Substitutions in a nanobody designed against a Geobacter carboxymuconolactone decarboxylase family protein

A glycine near the end of a helix marked the target site, its lack of a side chain leaving the backbone open to approach. The target was a carboxymuconolactone decarboxylase family protein from Geobacter sp. FeAm09, and the binder was a 122-residue nanobody. All structures and effects described here came from computational prediction rather than measurement, and may not reflect real binding.

Target sequence: MLPEQQQKAFGEFYDTVRENRILDPKTTLLLHLGAAMAFGCSPCMEYYLGQVEGAGITAEEIGAVQGVVMAVAAGKVNAQLGEVQRRMRKERKASMNETLT

Starting nanobody sequence: QVQLQESGGGLVQAGGSLRLSCAASGNLDNIFLTGWYRQAPGKEREFVAGIFSDGSTNYADSVKGRFTISRDNAKNTVYLQMNSLKPEDTAVYYCAVIKLPRGKPGEYYLYWGQGTQVTVSS

This is the structural model for those sequences.
């Protein structure tokens, strides 16, 4: 548990993020839900879903948020594999050069 | 900790109008959303319209263009203007408030009114 002063500071930070006055409340709430999905935080998802459903956000809108998170997760896998394959090709090439010297 | 009193329900002919009121009292700090919900016999309660703390609004597709939610902060009252009423709008209409307490991530509170009957005859 955070020390009392840090816990207060965290609460104040959270309040300003939630009430950022830049994005509308519906957009902010959907972003919080999407972030909860991306980080795999079930307590966070329960918390935000209660507010989402109370605000009349539809199952279709929730599904769209889920789709965005899934698309990013899928893209991460593709990028990771490509980077590993490129690194392995470079290491194989470097090993061949060492052998010729 | 929040009391909500709905009024303005009644019987109206199809195509008519009604204005519902939701007067709030008690501890009104940190209201995130005030909303209208309705429940017809044999159906689940459904969202109708909501107004967020910043004044922005959200509407169910079935009422868009016909219903308008508004707020009078001086009276702590939220209104639902219902125009072009249809028999399928017949329901008990409930007012509700979602509060998000400051400095308490992970907490929210939901408060309900007792409801007001709206009946739309064909």
């Amino acid at each position: 548990m955070l020390p009392e002063q840090q816990q207060k500071a965290f609460g104040e930070f959270y309040d300003t993020v939630r009430e950022n006055r830049i994005l509308d409340p519906k957009t902010t709430l959907l972003l919080h839900l999407g972030a909860a999905m991306a980080f795999g935080c079930s307590p966070c998802m329960e918390y935000y879903l209660g507010q989402v459903e109370g605000a009349g956000i539809t199952a279709e809108e929730i599904g769209a948020v889920q789709g965005v998170v899934m698309a990013v997760a899928a893209g991460k896998v593709n990028a990771q594999l490509g980077e590993v394959q490129r690194r392995m090709r470079k290491e194989r090439k470097a090993s061949m050069n060492e052998t010729l010297t | 900790q929040v009391q909500l009193q709905e009024s303005g329900g009644g019987l109206v002919q199809a195509g008519g109008s009604l204005r519902l009121s939701c007067a709030a009292s008690g501890n009104l700090d940190n209201i995130f959303l005030t909303g209208w919900y309705r429940q017809a016999p044999g159906k689940e309660r459904e969202f109708v319209a909501g107004i967020f703390s910043d004044g922005s609004t959200n509407y169910a597709d079935s009422v868009k263009g016909r219903f308008t939610i508004s707020r009078d902060n001086a009276k702590n009252t939220v209104y639902l203007q219902m125009n072009s009423l249809k028999p399928e709008d017949t329901a008990v209409y409930y007012c509700a408030v979602i509060k998000l307490p400051r400095g308490k991530p992970g907490e929210y509170y939901l408060y309900w009114g007792q409801g007001t009957q709206v009946t739309v005859s064909s």

Residues were numbered sequentially along each chain, not by an antibody scheme. In the starting model, the binder's framework residue Tyr37 hydrogen-bonded to the backbone of that glycine, target Gly54. CDR1 and CDR2 lay against target Pro25 and Ala55, while CDR3 reached across target Tyr47 and Gln51 to Asp15 and Arg18. Each trial was built on and compared with the template, meaning the best design up to that point.

Trial 1. Ser56Ala in CDR2 was combined with Tyr108Asp in CDR3. The serine had grazed target Pro25, and the tyrosine had packed against target Tyr47, Gly50 and Gln51. Predicted binding after these substitutions was greatly reduced. No reliable pose emerged. A short, charged aspartate may have been unable to cover this stretch of helix, although its effect was not separated from that of the alanine.

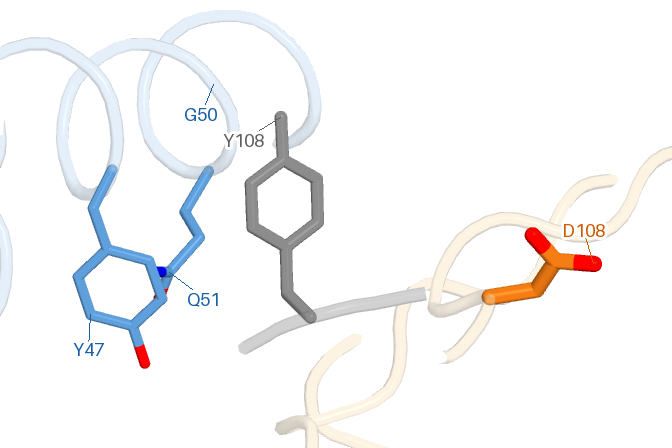
Tyr108Asp laid onto the template's pose beside target Tyr47, Gly50 and Gln51, with the old side chain gray, the new one orange and target residues blue. In every panel, a dashed line is a polar contact in that particular model; a bond that most other predictions lack is treated as absent in the text.

Trial 2. Phe32Pro and Leu33Asn altered neighboring CDR1 residues, which had rested on target Pro25 and Leu29 and on target Ala55, respectively. This variant was expected to bind far more weakly than the template. It could not be placed with confidence. Removing both hydrophobic side chains plausibly left a nonpolar patch uncovered, and proline may also have distorted the loop.

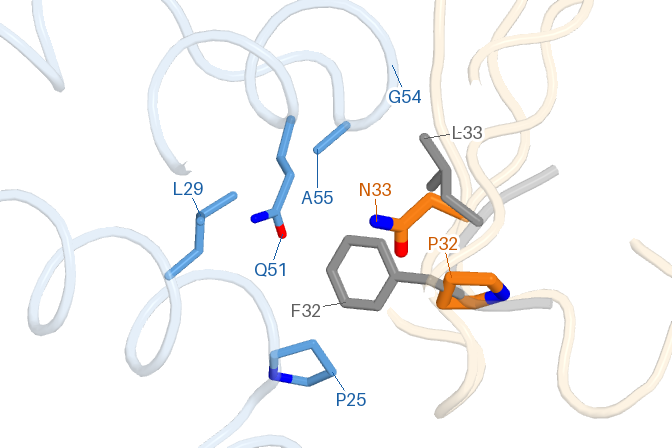
Phe32Pro and Leu33Asn with target Pro25, Leu29, Gln51, Gly54 and Ala55.

Trial 3. Phe52Leu in CDR2 was paired with Tyr108Gln. The phenylalanine had touched target Pro25, Lys26 and Ala55, and the tyrosine target Tyr47, Gly50 and Gln51. Modelled binding trailed that of the template. Gln108 hydrogen-bonded to target Gln51 and the Tyr47 backbone, but Leu52 no longer reached Lys26. The binder's CDR1 contacts shifted, and its Tyr37 lost the hydrogen bond to target Gly54, suggesting that the smaller residue at 52 had changed how the binder sat.

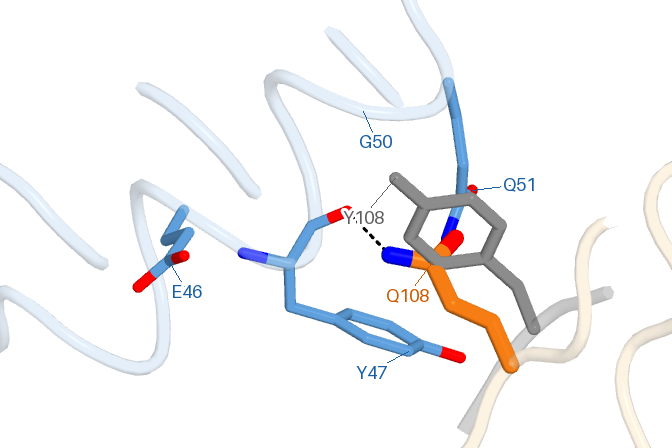
Tyr108Gln with target Glu46, Tyr47, Gly50 and Gln51.

Trial 4. Ile98Ser and Glu107Arg were introduced in CDR3, where the isoleucine had packed on target Gly54 and the glutamate had only brushed target Tyr47. The pair left predicted binding essentially unchanged. Ser98 made no persistent contact, Arg107 stayed peripheral, and binder Arg102 lost its salt bridge to target Glu19. These contacts were perhaps dispensable, unless the two substitutions offset each other.

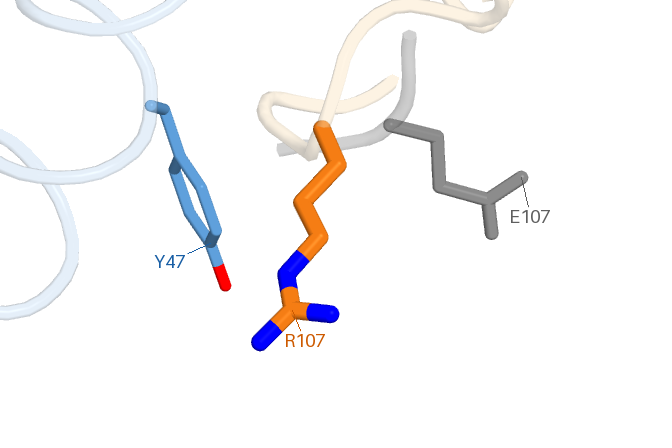
Glu107Arg with target Tyr47.

Trial 5. Ile98Val and Glu107Trp replaced the same residues, next to target Gly54 and Tyr47. The computed consequence was weakened binding. Val98 fell short of the target, while Trp107 packed on target Glu46. Elsewhere, binder Leu100 lost its backbone hydrogen bond to target Arg18, and binder Pro105 and Tyr108 left target Phe10 and Tyr47, respectively. Because serine had been tolerated at 98, displacement of CDR3 by the bulky indole seemed the likelier explanation.

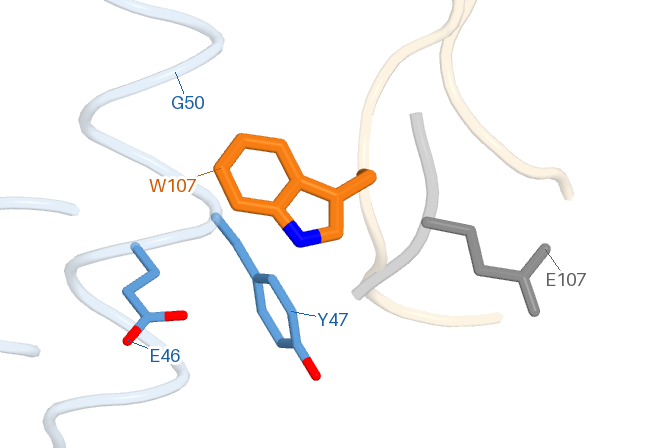
Glu107Trp with target Glu46, Tyr47 and Gly50.

Trial 6. Gly106Tyr added a ring to a CDR3 position that had made only glancing contact with target Tyr47. In the model, the binder became no more or less sticky toward the target. Tyr106 packed on target Cys44 and Tyr47, so there was apparently room for it, but the added contact brought no evident gain.

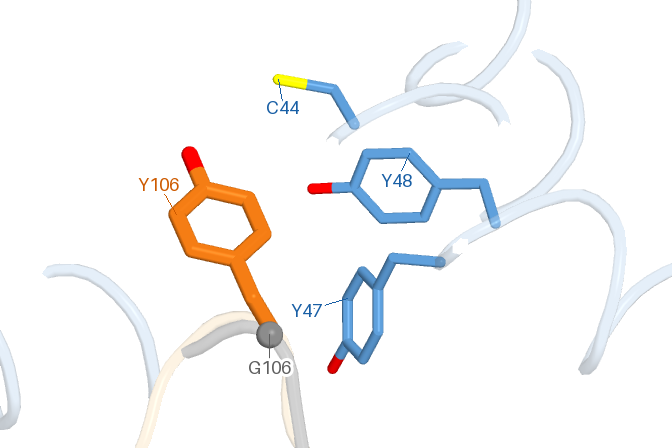
Gly106Tyr with target Cys44, Tyr47 and Tyr48.

Trial 7. Asp54Lys reversed the charge of a CDR2 residue that had lain against target Pro25. Predicted binding after this substitution was reduced. Lys54 found no stable partner, even with target Asp24 nearby. The short aspartate probably fitted against the proline better than a long, flexible lysine, and repulsion from target Lys26 may have contributed.

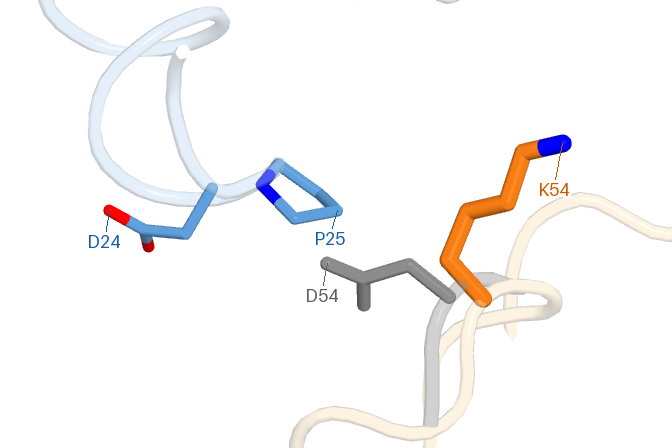
Asp54Lys with target Asp24 and Pro25.

Trial 8. Leu33Val was combined with Arg102Tyr in CDR3. The leucine had packed on target Ala55, and the arginine had formed salt bridges with target Asp15 and Glu19. Binding was expected to be weaker than the template's. Val33 merely skimmed target Gly54, and Tyr102 still touched Asp15 but could not pair with its charge. Either loss could have been responsible, and a new hydrogen bond from binder Tyr37 to the backbone of target Glu53 did not compensate.

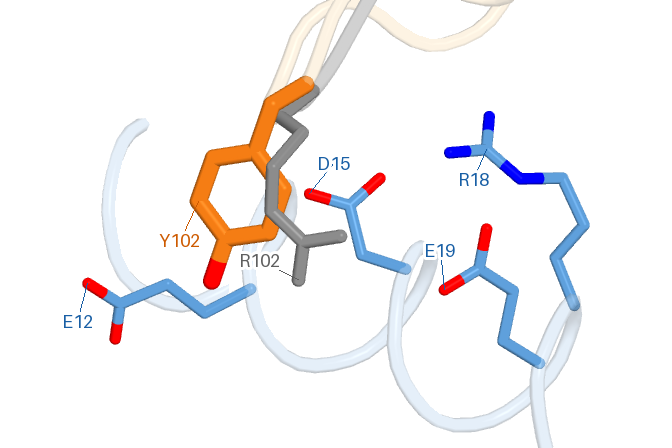
Arg102Tyr with target Glu12, Asp15, Arg18 and Glu19.

Trial 9. Leu33Thr and Gly106Ser changed the residue packed on target Ala55 and the one at the edge of target Tyr47. Computed binding fell below that of the template. Thr33 scarcely reached target Gly54 and Ala55, and Ser106 remained marginal, although the backbone of binder Pro105 gained a hydrogen bond to target Tyr47. Since position 106 had accepted tyrosine, the shorter, more polar side chain at 33 was the more probable cause.

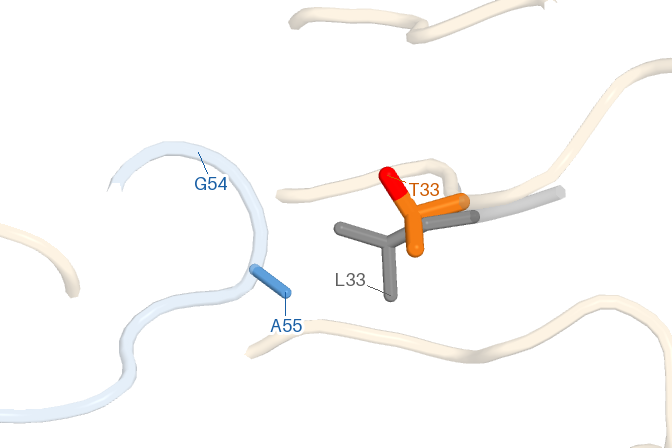
Leu33Thr with target Gly54 and Ala55.

Trial 10. Phe52Leu was paired with Pro105Phe in CDR3. The phenylalanine had covered target Pro25, Lys26 and Ala55, and the proline had nestled against target Phe10 and Tyr14. Together the substitutions sharply weakened predicted binding. No dependable pose was found. Leu52 had still allowed one in trial 3, suggesting that Phe105 added to the damage by crowding the target's rings or loosening the loop.

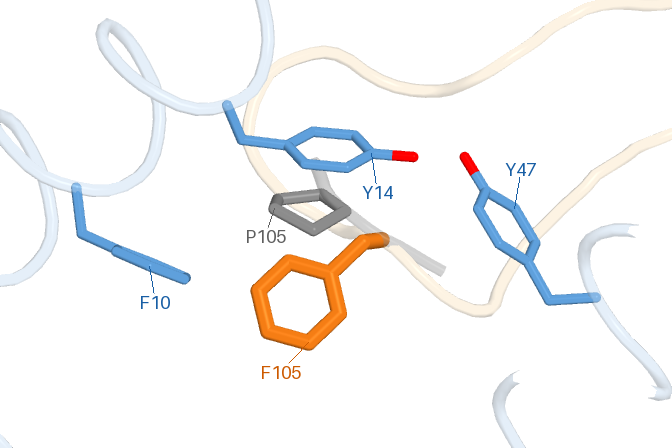
Pro105Phe with target Phe10, Tyr14 and Tyr47.

Trial 11. Leu33Arg, made alone, replaced the leucine resting on target Ala55. The modelled consequence was severely weakened binding. The position of the binder became uncertain. The likely reason was that a long, charged side chain could not be accommodated against the alanine's methyl group in a close-packed part of the interface.

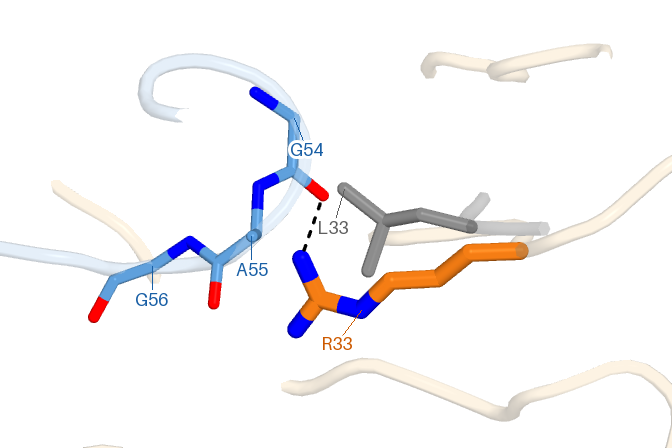
Leu33Arg with target Gly54, Ala55 and Gly56.

Trial 12. Leu33Phe was combined with Leu100Ile in CDR3. Leu33 had contacted target Ala55, while Leu100 had packed on target Arg18 and Gln51 and hydrogen-bonded to Arg18 through its backbone. The pair made the binder stickier toward the target in the prediction, and this variant became the template. Phe33 remained on Ala55, and Ile100 stayed against Arg18 without the hydrogen bond. A broad nonpolar ring may have covered the helix end better, but the contacts did not clearly explain the gain, and neither substitution was tested alone.

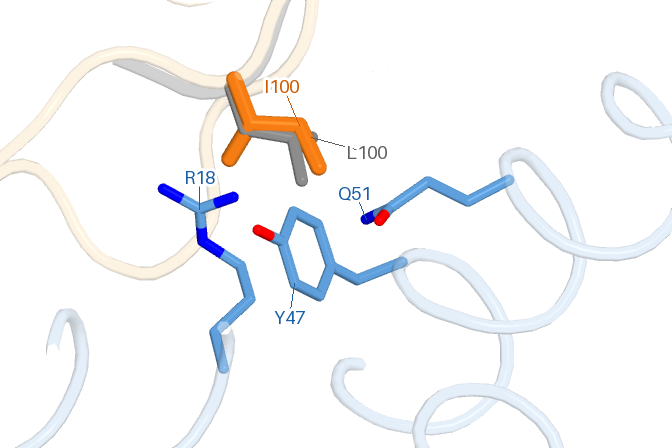
Leu100Ile with target Arg18, Tyr47 and Gln51.

Trial 13. Tyr108Gln was now made alone, replacing the ring that lay across target Tyr47, Gly50 and Gln51. Predicted binding was improved, and the substitution was carried forward. Gln108 packed on Tyr47 and Gln51 and hydrogen-bonded to the backbone of the former and the side chain of the latter. Its neutral amide apparently had the reach and polarity for this surface. The decline in trial 3 therefore probably arose from Phe52Leu, although the templates differed.

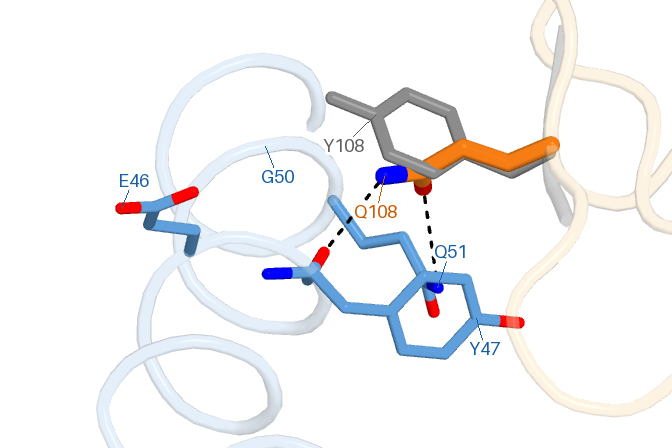
Tyr108Gln with target Glu46, Tyr47, Gly50 and Gln51.

Trial 14. Ile98Leu and Pro105Gly were introduced together. In the current template, the isoleucine had touched target Gln51 and Gly54, and the proline target Phe10, Gly11 and Tyr14. This variant was expected to bind much more weakly than the template. Leu98 shifted onto target Gly54 and Ala55, binder Phe33 and Tyr37 lost their packing on Gly54, and Gly105 made no lasting contact. Glycine probably sacrificed both the proline's fit and its rigidity, but crowding by Leu98 could not be excluded.

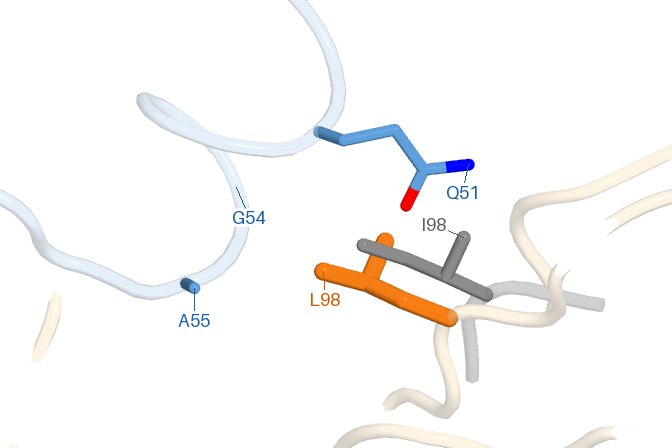
Ile98Leu with target Gln51, Gly54 and Ala55.

Trial 15. Lys99Asp and Leu110Arg altered CDR3 residues that had made no consistent contact with the target. Modelled binding surpassed that of the template, and both substitutions were retained. Asp99 stayed clear of the target, Arg110 lightly touched target Gly50 and Gly54, and binder Phe32 gained packing on target Arg18. These small changes did not account for the result, which may have reflected altered loop shape or electrostatics.

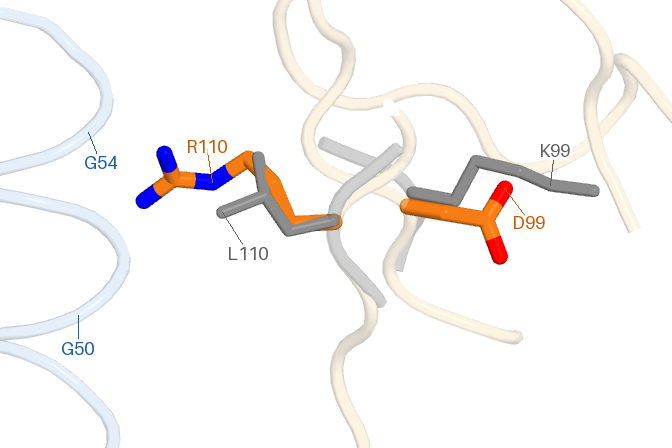
Lys99Asp and Leu110Arg with target Gly50 and Gly54.

Trial 16. Ile100Trp enlarged the residue packed against target Arg18 and Gln51. The substitution greatly weakened predicted binding. Trp100 kept those partners and added target Glu19, and new hydrogen bonds formed nearby. However, binder Phe32 lost target Arg18, and binder Ile98 lost target Gln51 and Gly54. The indole seemed to have gained its contacts by pushing its neighbors out of place.

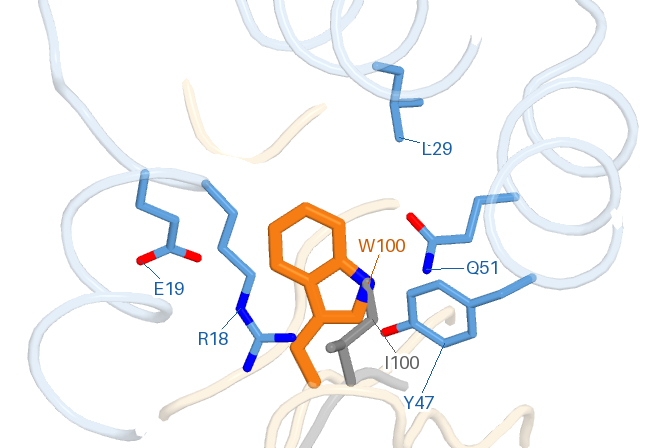
Ile100Trp with target Arg18, Glu19, Leu29, Tyr47 and Gln51.

The best design overall came from trial 15 and carried Leu33Phe, Lys99Asp, Leu100Ile, Tyr108Gln and Leu110Arg. It was predicted to bind far better than the starting nanobody, with a confidently modelled interface.

Final nanobody sequence: QVQLQESGGGLVQAGGSLRLSCAASGNLDNIFFTGWYRQAPGKEREFVAGIFSDGSTNYADSVKGRFTISRDNAKNTVYLQMNSLKPEDTAVYYCAVIDIPRGKPGEQYRYWGQGTQVTVSS

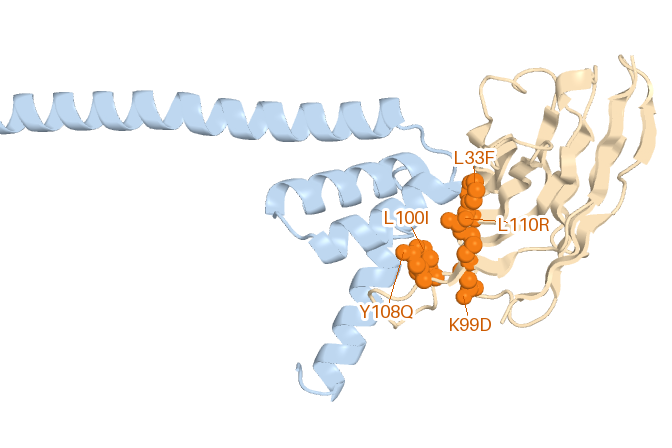
The whole final complex, with the target pale blue, the binder pale orange and side chains differing from the start shown as orange spheres.

The predictions favored hydrophobic cover over target Pro25, Leu29 and Ala55, supplied by phenylalanines at binder positions 32, 33 and 52, with the short Asp54 beside them. The binder's Tyr37 and Asn58, never varied, hydrogen-bonded to the target backbone from Gly54 to Gly56. In CDR3, the favored residues were a medium-sized aliphatic at 100 against target Arg18 and Gln51, arginine at 102 near target Asp15 and Glu19, proline at 105 against target Phe10 and Tyr14, and glutamine at 108 for hydrogen bonds to target Tyr47 and Gln51. Binder Asp99 and Arg110 helped as a pair, for unclear reasons.

The clearest substitutions to avoid in the binder were arginine at 33, lysine at 54 and tryptophan at 100. Evidence from paired substitutions also argued against smaller residues at 32, 33 and 52, replacement of Arg102 or Pro105, tryptophan at 107 and aspartate at 108. Added bulk was not favored for its own sake, particularly where it displaced neighboring contacts.